The target is the bacterial translational regulator CsrA: MLALTRKKGESLVINNNIVVTILEVRGDQVKVGITAPKEVPIYREEVYVQIKEENKAAVDAEGMKALQSLIERKSTKKVEEK

The starting design is an antibody Fv: VH: EVQLQESGAELMKPGASVKISCKATGYNITLYNMEWIKQRPGHSLEWIGEIDPYDGFAYYNEKVKGKVTFTADASSNTAYMQLSSLTSEDSAVYYCARNGRVLDYWGQGTTLTVSS VL: DIELTQSPATLSVTPGDSVSLSCRASQSIMDQLHWYQQKSHESPRLLIKYADDLVSGIPSRFSGSGSGTDFTLSINSVETEDFGVYFCQQNMKPNLTFGGGTKLDIK

A model of the two together, with the target as the first chain:
């Protein structure tokens, strides 16, 4: 596991094309912006876990792609780039 | 069918405050961020900021800090924007828009007129 | 902020003409460029996402291209319903920003 320290307004880059930015810090909450190519799925962890539990077949990439189409509108709320 | 219905046009005096509503139907607002956009006549679109209705966490364009406050009410499926200390510069159409990684659904706009 | 410069500011055409609208970003935004149409007295409508993805329900005469800093919206055989203002928008970095718009007018 790589652990990085970031201040408000700072970013990290994954795979040259995924940028994660600390947009705001408020008490025990952090607003995180995520910019990624359209083909990269992005979920809140609790949404991702719920999908896997409901589908039981979500352990492979094809299962995850099918589930992504079902919930794609929901998963983007936490992942605004900025 | 997803729809965003904004509150009606407002005519306000300088120094007053106004609260614009954006009621969503066809989805649960706690699942998507809500963006607020300003458009003055003959001008481009200006991003004001966003709210995550799940927890009420708002993020503002720095130039409007102190001018606007976003709130949301999950039970009524409605997002709100309050503008304070109104001036003629606040006269514009205000849109709410749902952020599904892109701004895919927009409200009809609320016209705010601030006149002395 | 990432600046988006649209050109031309106004484009006058006859229905049936084909046109290209330009959007240039002040820095690379990869494919994070989206196009909207705004008709008179209406809210904006999403046309194209991620530079080249046509939104479901948008006529196929609309297309988008580009990446990085230079982007183009193309309309093949303009129809009377296409007149209005076109905005590009980026969400690569905060703040979200829009271009100044290109007004498509009837000649």
């Amino acid at each position: 596991m790589l652990a990085l320290t970031r201040k408000k307004g700072e970013s990290l880059v994954i795979n040259n094309n995924i940028v994660v930015t600390i947009l705001e810090v408020r008490g025990d909450q952090v607003k995180v912006g995520i910019t990624a190519p359209k083909e990269v799925p992005i979920y809140r962890e609790e949404v991702y876990v719920q999908i896997k539990e409901e589908n039981k077949a979500a352990v492979d990439a094809e299962g995850m792609k099918a589930l992504q189409s079902l919930i794609e509108r929901k998963s983007t709320k936490k992942v605004e780039e900025k | 069918e997803v729809q965003l219905q904004e509150s009606g046009a407002e005519l306000m005096k300088p120094g007053a405050s106004v609260k614009i509503s954006c009621k969503a139907t066809g989805y649960n607002i706690t699942l998507y961020n809500m963006e607020w956009i300003k458009q003055r006549p003959g001008h481009s679109l200006e991003w004001i900021g966003e709210i995550d209705p799940y927890d009420g966490f708002a993020y503002y364009n720095e130039k409007v800090k102190g001018k606007v406050t976003f709130t949301a009410d999950a039970s009524s499926n409605t997002a709100y924007m309050q503008l304070s200390s109104l001036t003629s510069e606040d006269s514009a159409v205000y849109y709410c828009a749902r952020n599904g990684r892109v701004l895919d659904y927009w409200g009809q706009g609320t016209t705010l007129t601030v006149s002395s | 902020d990432i600046e988006l410069t649209q050109s031309p500011a106004t484009l006058s055409v006859t229905p049936g003409d084909s046109v290209s609208l330009s959007c240039r970003a002040s820095q690379s935004i990869m494919d994070q460029l989206h196009w909207y149409q705004q008709k008179s007295h209406e809210s904006p409508r999403l046309l194209i996402k991620y530079a080249d993805d046509l939104v479901s329900g948008i006529p196929s005469r609309f297309s988008g291209s580009g990446s990085g800093t230079d982007f183009t919206l193309s309309i093949n055989s303009v129809e009377t319903e296409d007149f209005g203002v076109y905005f590009c928008q980026q969400n690569m970095k905060p703040n979200l920003t829009f271009g100044g718009g290109t007004k498509l007018d009837i000649k």

HC and LC mark the antibody's heavy and light chains, each numbered sequentially; residues without a chain label belong to CsrA. The site spans strands bearing L23, E24, R26, Q29, K31 and T35, and a loop running from A36 to R44. Every structure and every verdict on binding here is computed, not measured.

Is HC R101F/LC M92E a predicted gain, loss or neutral change for binding?

Result: A large loss. In CDR-H3, HC R101 hydrogen-bonds to the backbone of A36, P37 and V40, which phenylalanine's ring cannot do. LC M92, in CDR-L3, packs against T35 and bonds to it through its backbone. The variant has no reliable pose, and either substitution could be responsible.

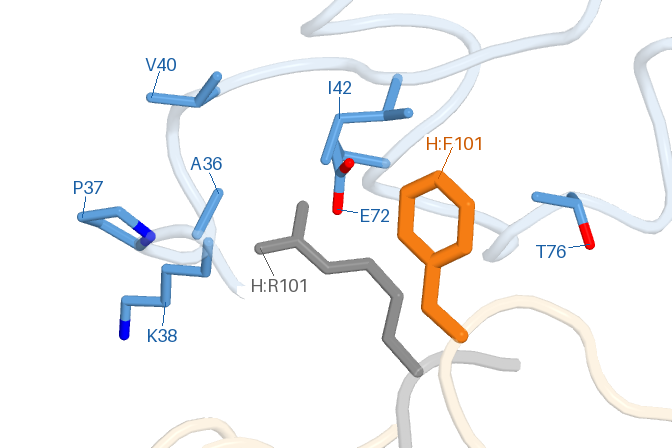
HC R101F near A36, P37 and V40, with the old side chain gray, the new one orange and target residues blue. In every panel, a dashed line is a polar contact in that particular model; some don't hold up in repeat predictions, and the text doesn't count them.

What happens to predicted affinity with HC F57Q/Y59I?

Result: It falls. In CDR-H2, HC F57 lies against E24, R26, Q29 and K31, and HC Y59 against L23, K31 and K82. Flat rings suit the hydrocarbon stems of such long side chains, so removing both plausibly costs packing, though the new pose is too uncertain to tell.

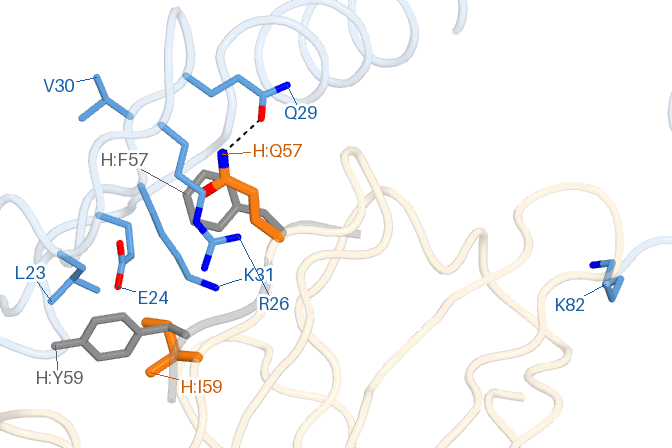
HC F57Q/Y59I with L23, E24, R26, Q29 and K31.

Is HC R101S/LC M30G predicted to out-bind the best design so far?

Result: No, it falls far short, with no dependable pose. Serine is probably too short to replace arginine's three-way hold on the loop, while glycine removes the CDR-L1 side chain that touched N17.

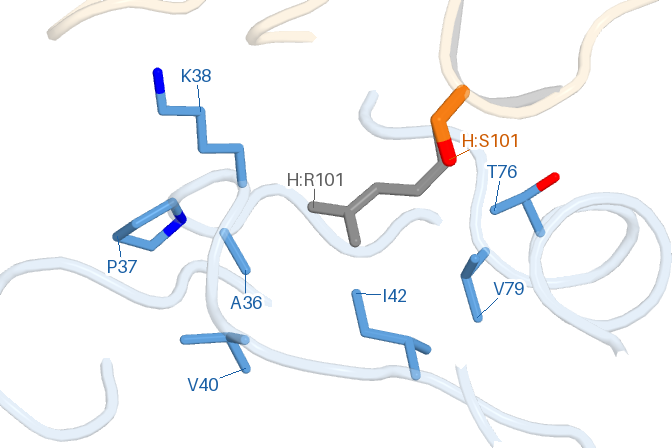
HC R101S near A36, P37 and V40, with the variant laid onto the earlier pose.

How should we label HC I29F for predicted binding?

Result: A gain, and we carry it forward. Neither residue at this CDR-H1 position steadily touches CsrA, but the pose shifts and HC Y54 now packs against R44. The larger ring may act indirectly, by repositioning the neighbouring loop.

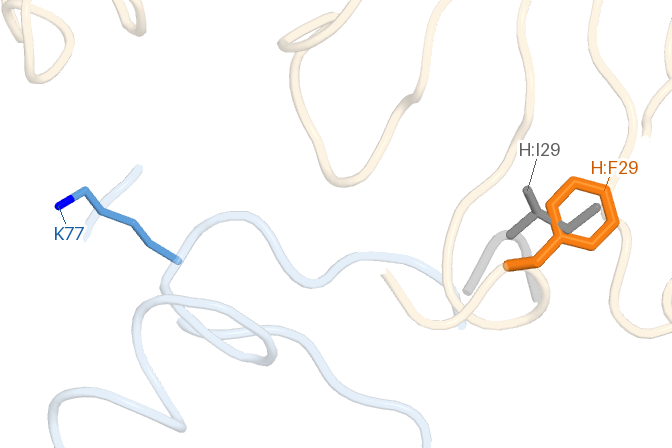
HC I29F with target K77.

How does predicted affinity respond to HC F57R/V102W?

Result: It drops sharply, and no trustworthy pose emerges. Arginine puts positive charge where the ring lay against R26 and K31, which may repel it. Tryptophan's bulk could also disturb CDR-H3, where HC V102 had no steady target contact.

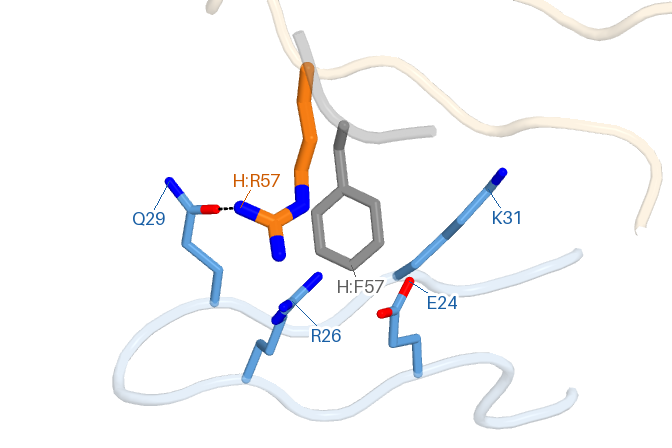
HC F57R with E24, R26, Q29 and K31.

Can LC Y50V beat the best design so far in predicted binding?

Result: No, it falls short. This CDR-L2 tyrosine packs against K38, and the shorter valine loses that contact. The pose moves, and LC Q32 loses its hydrogen bond to the A36 backbone, suggesting that the ring also steadies nearby contacts.

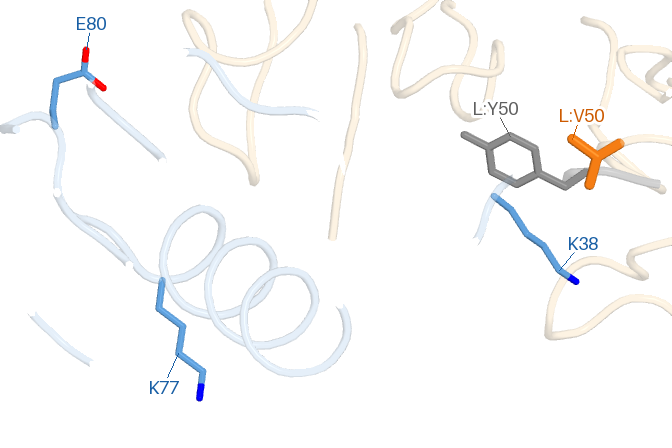
LC Y50V with K38.

Gain, loss or neutral: what is predicted for HC L31N/F57W/G100S?

Result: Roughly neutral, so we keep the previous design. HC W57 preserves the ring's contacts, reaches V30 and hydrogen-bonds to E24, while the HC A58 backbone bonds to R26. However, HC E50 stops packing on K31, and HC positions 31 and 100 lose their faint contacts. Tryptophan seems tolerated, at least in this company.

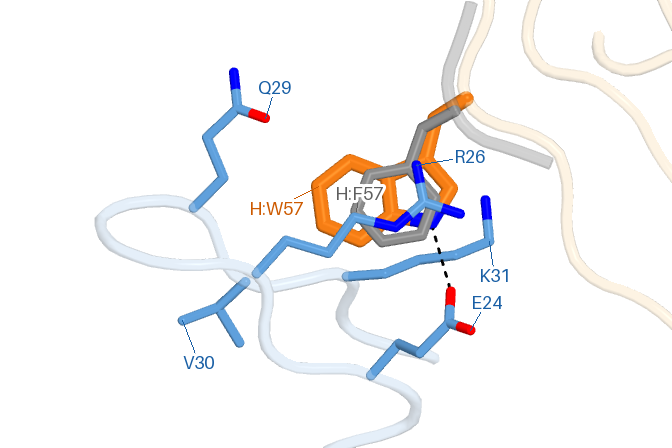
HC F57W with E24, R26, Q29, V30 and K31.

Which way does HC F29V move predicted affinity?

Result: Down. Valine makes no steady target contact either, but the pose shifts and HC Y54 leaves R44. Phenylalanine thus outperforms two smaller, branched residues, supporting the idea that it helps shape the binding loops.

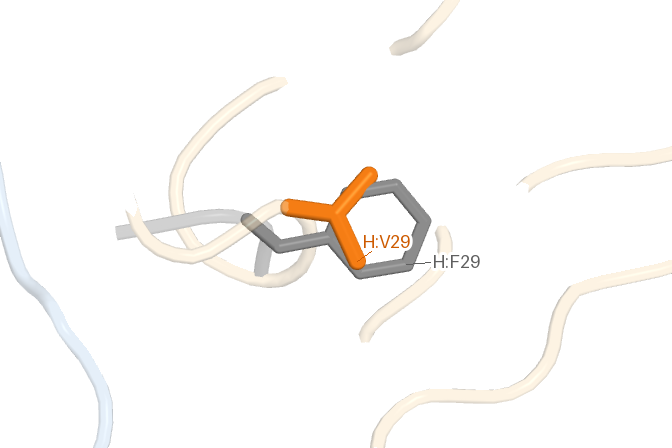
HC F29V, with the old binder laid onto the new pose.

Is HC F57D expected to bind more tightly than the best design so far?

Result: No, more weakly. Aspartate forms salt bridges with R26 and K31, but the ring's broad packing disappears, the pose shifts and HC E50 no longer packs on K31. Matching the charges apparently does not repay the lost surface.

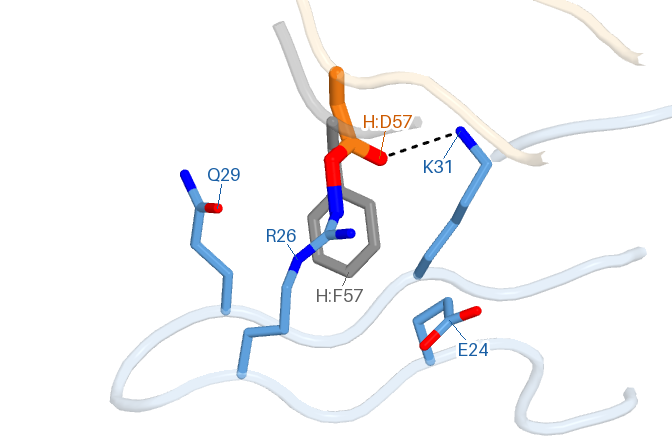
HC F57D with E24, R26, Q29 and K31.

Which predicted binding label fits HC F57Y/N99L?

Result: Loss. Tyrosine still packs on E24, R26 and K31, trading the Q29 contact for a hydrogen bond to R26. HC position 99 has no steady target contact before or after. These modest differences do not explain the loss, and leucine may be acting within CDR-H3.

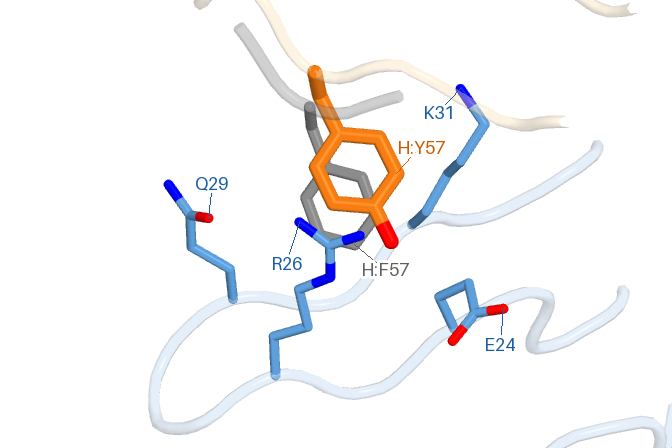
HC F57Y with E24, R26, Q29 and K31.

What change in predicted affinity follows HC A58G/LC D31E?

Result: It rises, and both substitutions stay. HC G58 makes a backbone hydrogen bond to R26, where alanine had no steady contact. LC position 31 stops grazing P37 and K38, and LC M30 leaves N17 as the pose shifts. Glycine's flexibility may help, but the same bond appeared with HC L31N/F57W/G100S without a gain, and neither substitution is tested alone.

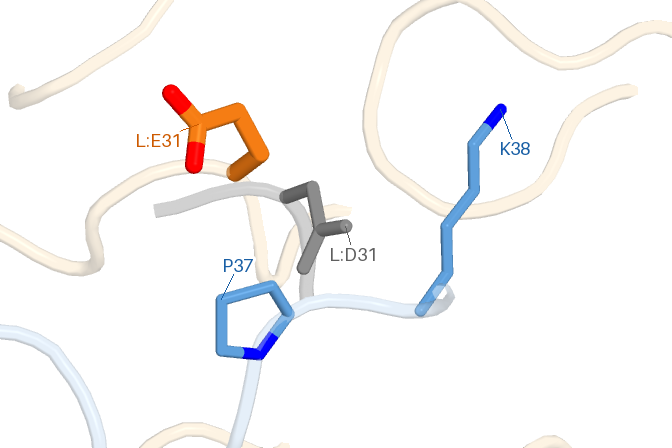
LC D31E with P37 and K38.

Can HC T30I with LC N91A/P94K out-bind the best design so far, as modelled?

Result: Yes, it can, and we keep all three. HC I30 still just brushes R44, LC A91 likewise brushes T35, and LC K94 packs on L23 as proline did. The pose shifts and LC M92 loses its packing on T35. The contacts do not account for this gain.

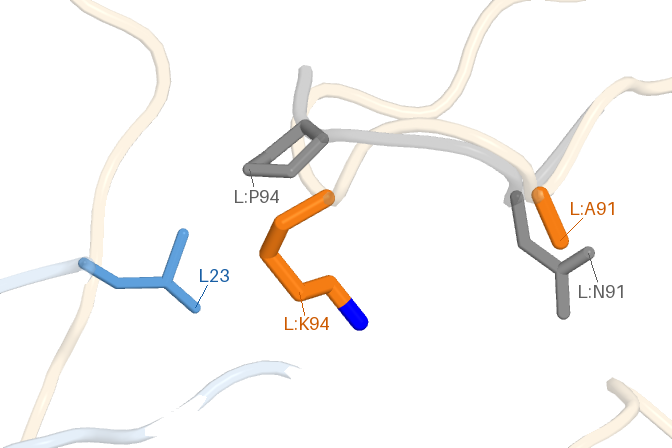
LC P94K and N91A with L23.

Would you call HC Y54G/F57T/Y59L a predicted gain, loss or tie?

Result: A large loss. Glycine gives up HC Y54's packing on R44 and hydrogen bond to E46. Threonine hydrogen-bonds to R26 and K31 but packs only on R26, and leucine retains only E24. In the shifted pose, HC E50 also loses its salt bridge to K31. Together, the CDR-H2 rings appear to supply much of the interface.

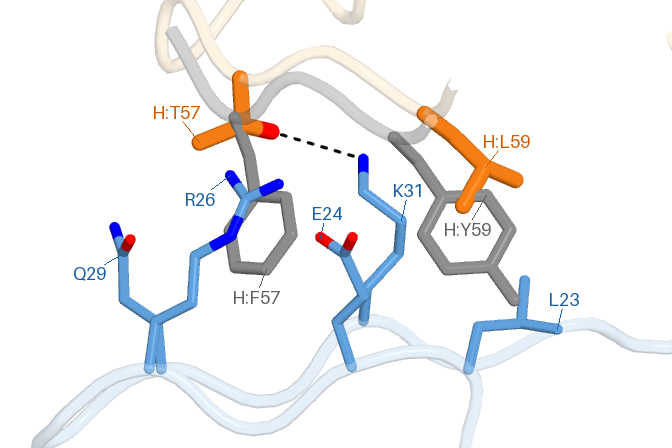
HC F57T/Y59L with L23, E24, R26, Q29 and K31.

Where does predicted affinity go with HC D52Y?

Result: It falls. This CDR-H2 position trades its salt bridge with R44 for a hydrogen bond, and HC Y54 loses its bond to E46. A salt bridge gained between LC D52 and K38 does not compensate. R44 seems to prefer a compact, charged partner here.

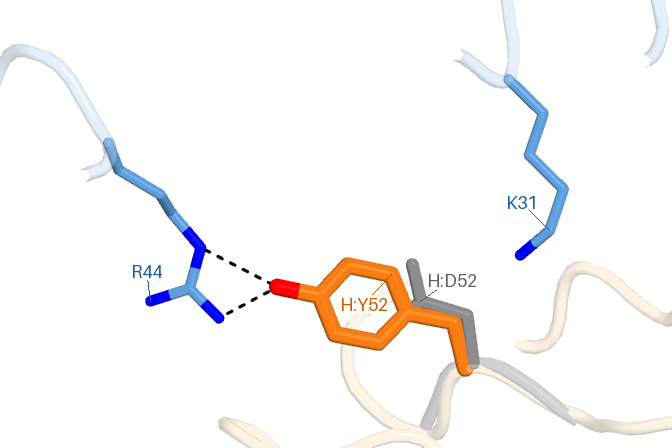
HC D52Y with K31 and R44, the old binder laid onto the new pose.

Does LC Q32K/Y50L surpass the best design so far in predicted binding?

Result: No, it falls far short and cannot be placed with confidence. LC Q32 packs on T35 and hydrogen-bonds to the A36 backbone. Lysine may fit that spot poorly, bringing positive charge near K38 just as leucine removes the ring that lay against it.

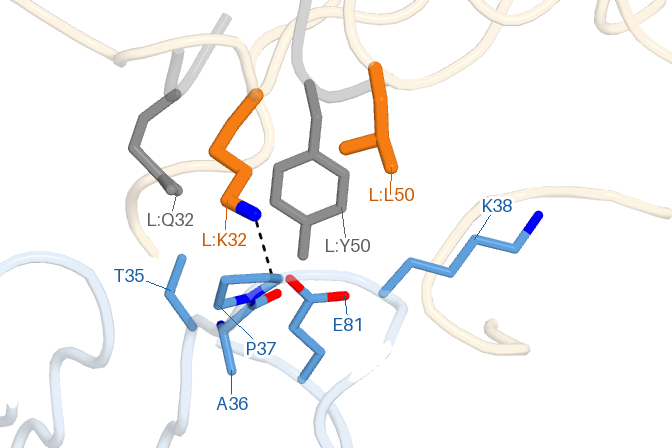
LC Q32K/Y50L with T35, A36, P37 and K38.

What is the predicted verdict on HC I30S/Y59M with LC Y50I?

Result: A large loss, although all three positions keep their partners: HC S30 grazes R44, HC M59 packs on L23, E24 and K31, and LC I50 packs on K38. The pose shifts, LC K94 gains a salt bridge to E24, and LC M92 loses its backbone bond to T35. That lost bond or a poorer fit without the rings may contribute, but the size of the drop is unexplained.

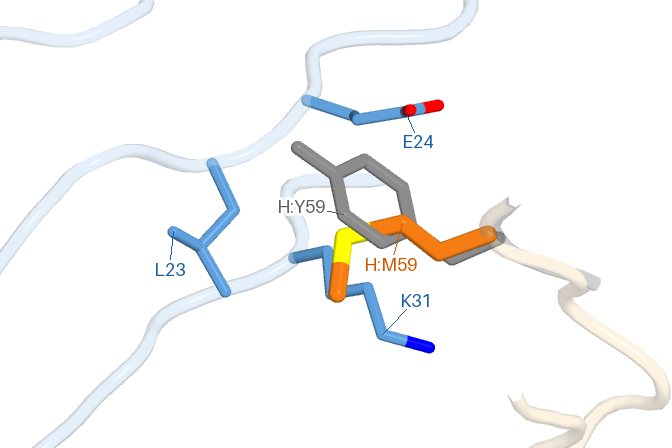
HC Y59M with L23, E24 and K31, the old binder laid onto the new pose.

The best design overall carries HC I29F/T30I/A58G and LC D31E/N91A/P94K: VH: EVQLQESGAELMKPGASVKISCKATGYNFILYNMEWIKQRPGHSLEWIGEIDPYDGFGYYNEKVKGKVTFTADASSNTAYMQLSSLTSEDSAVYYCARNGRVLDYWGQGTTLTVSS VL: DIELTQSPATLSVTPGDSVSLSCRASQSIMEQLHWYQQKSHESPRLLIKYADDLVSGIPSRFSGSGSGTDFTLSINSVETEDFGVYFCQQAMKKNLTFGGGTKLDIK

It is predicted to bind far better than the start, with moderate confidence in its interface.

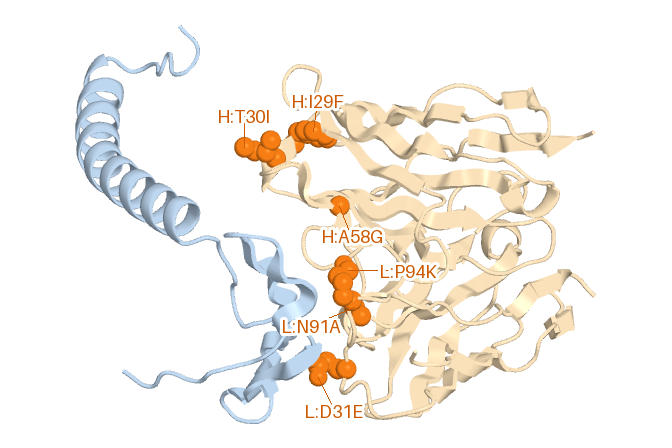
The final complex, with CsrA pale blue, the antibody pale orange and changed side chains as orange spheres.

So what does CsrA want from a binder? The predictions favor aromatic rings against its long side chains: HC F57 and Y59 across the L23 to K31 strands, HC Y54 on R44, and LC Y50 on K38. They favor acids beside its basic residues, with HC E50 at K31, HC D52 at R44 and LC D53 at K38. The best design also keeps HC R101 and LC Q32 bonded to the loop backbone, and the LC M92 backbone bonded to T35, though these positions were changed only in combinations.

The predicted gains come from around this core, most clearly from a bulky ring at HC 29. Avoid shrinking the contact rings, trading HC F57's packing for salt bridges, or giving up the acid at HC 52.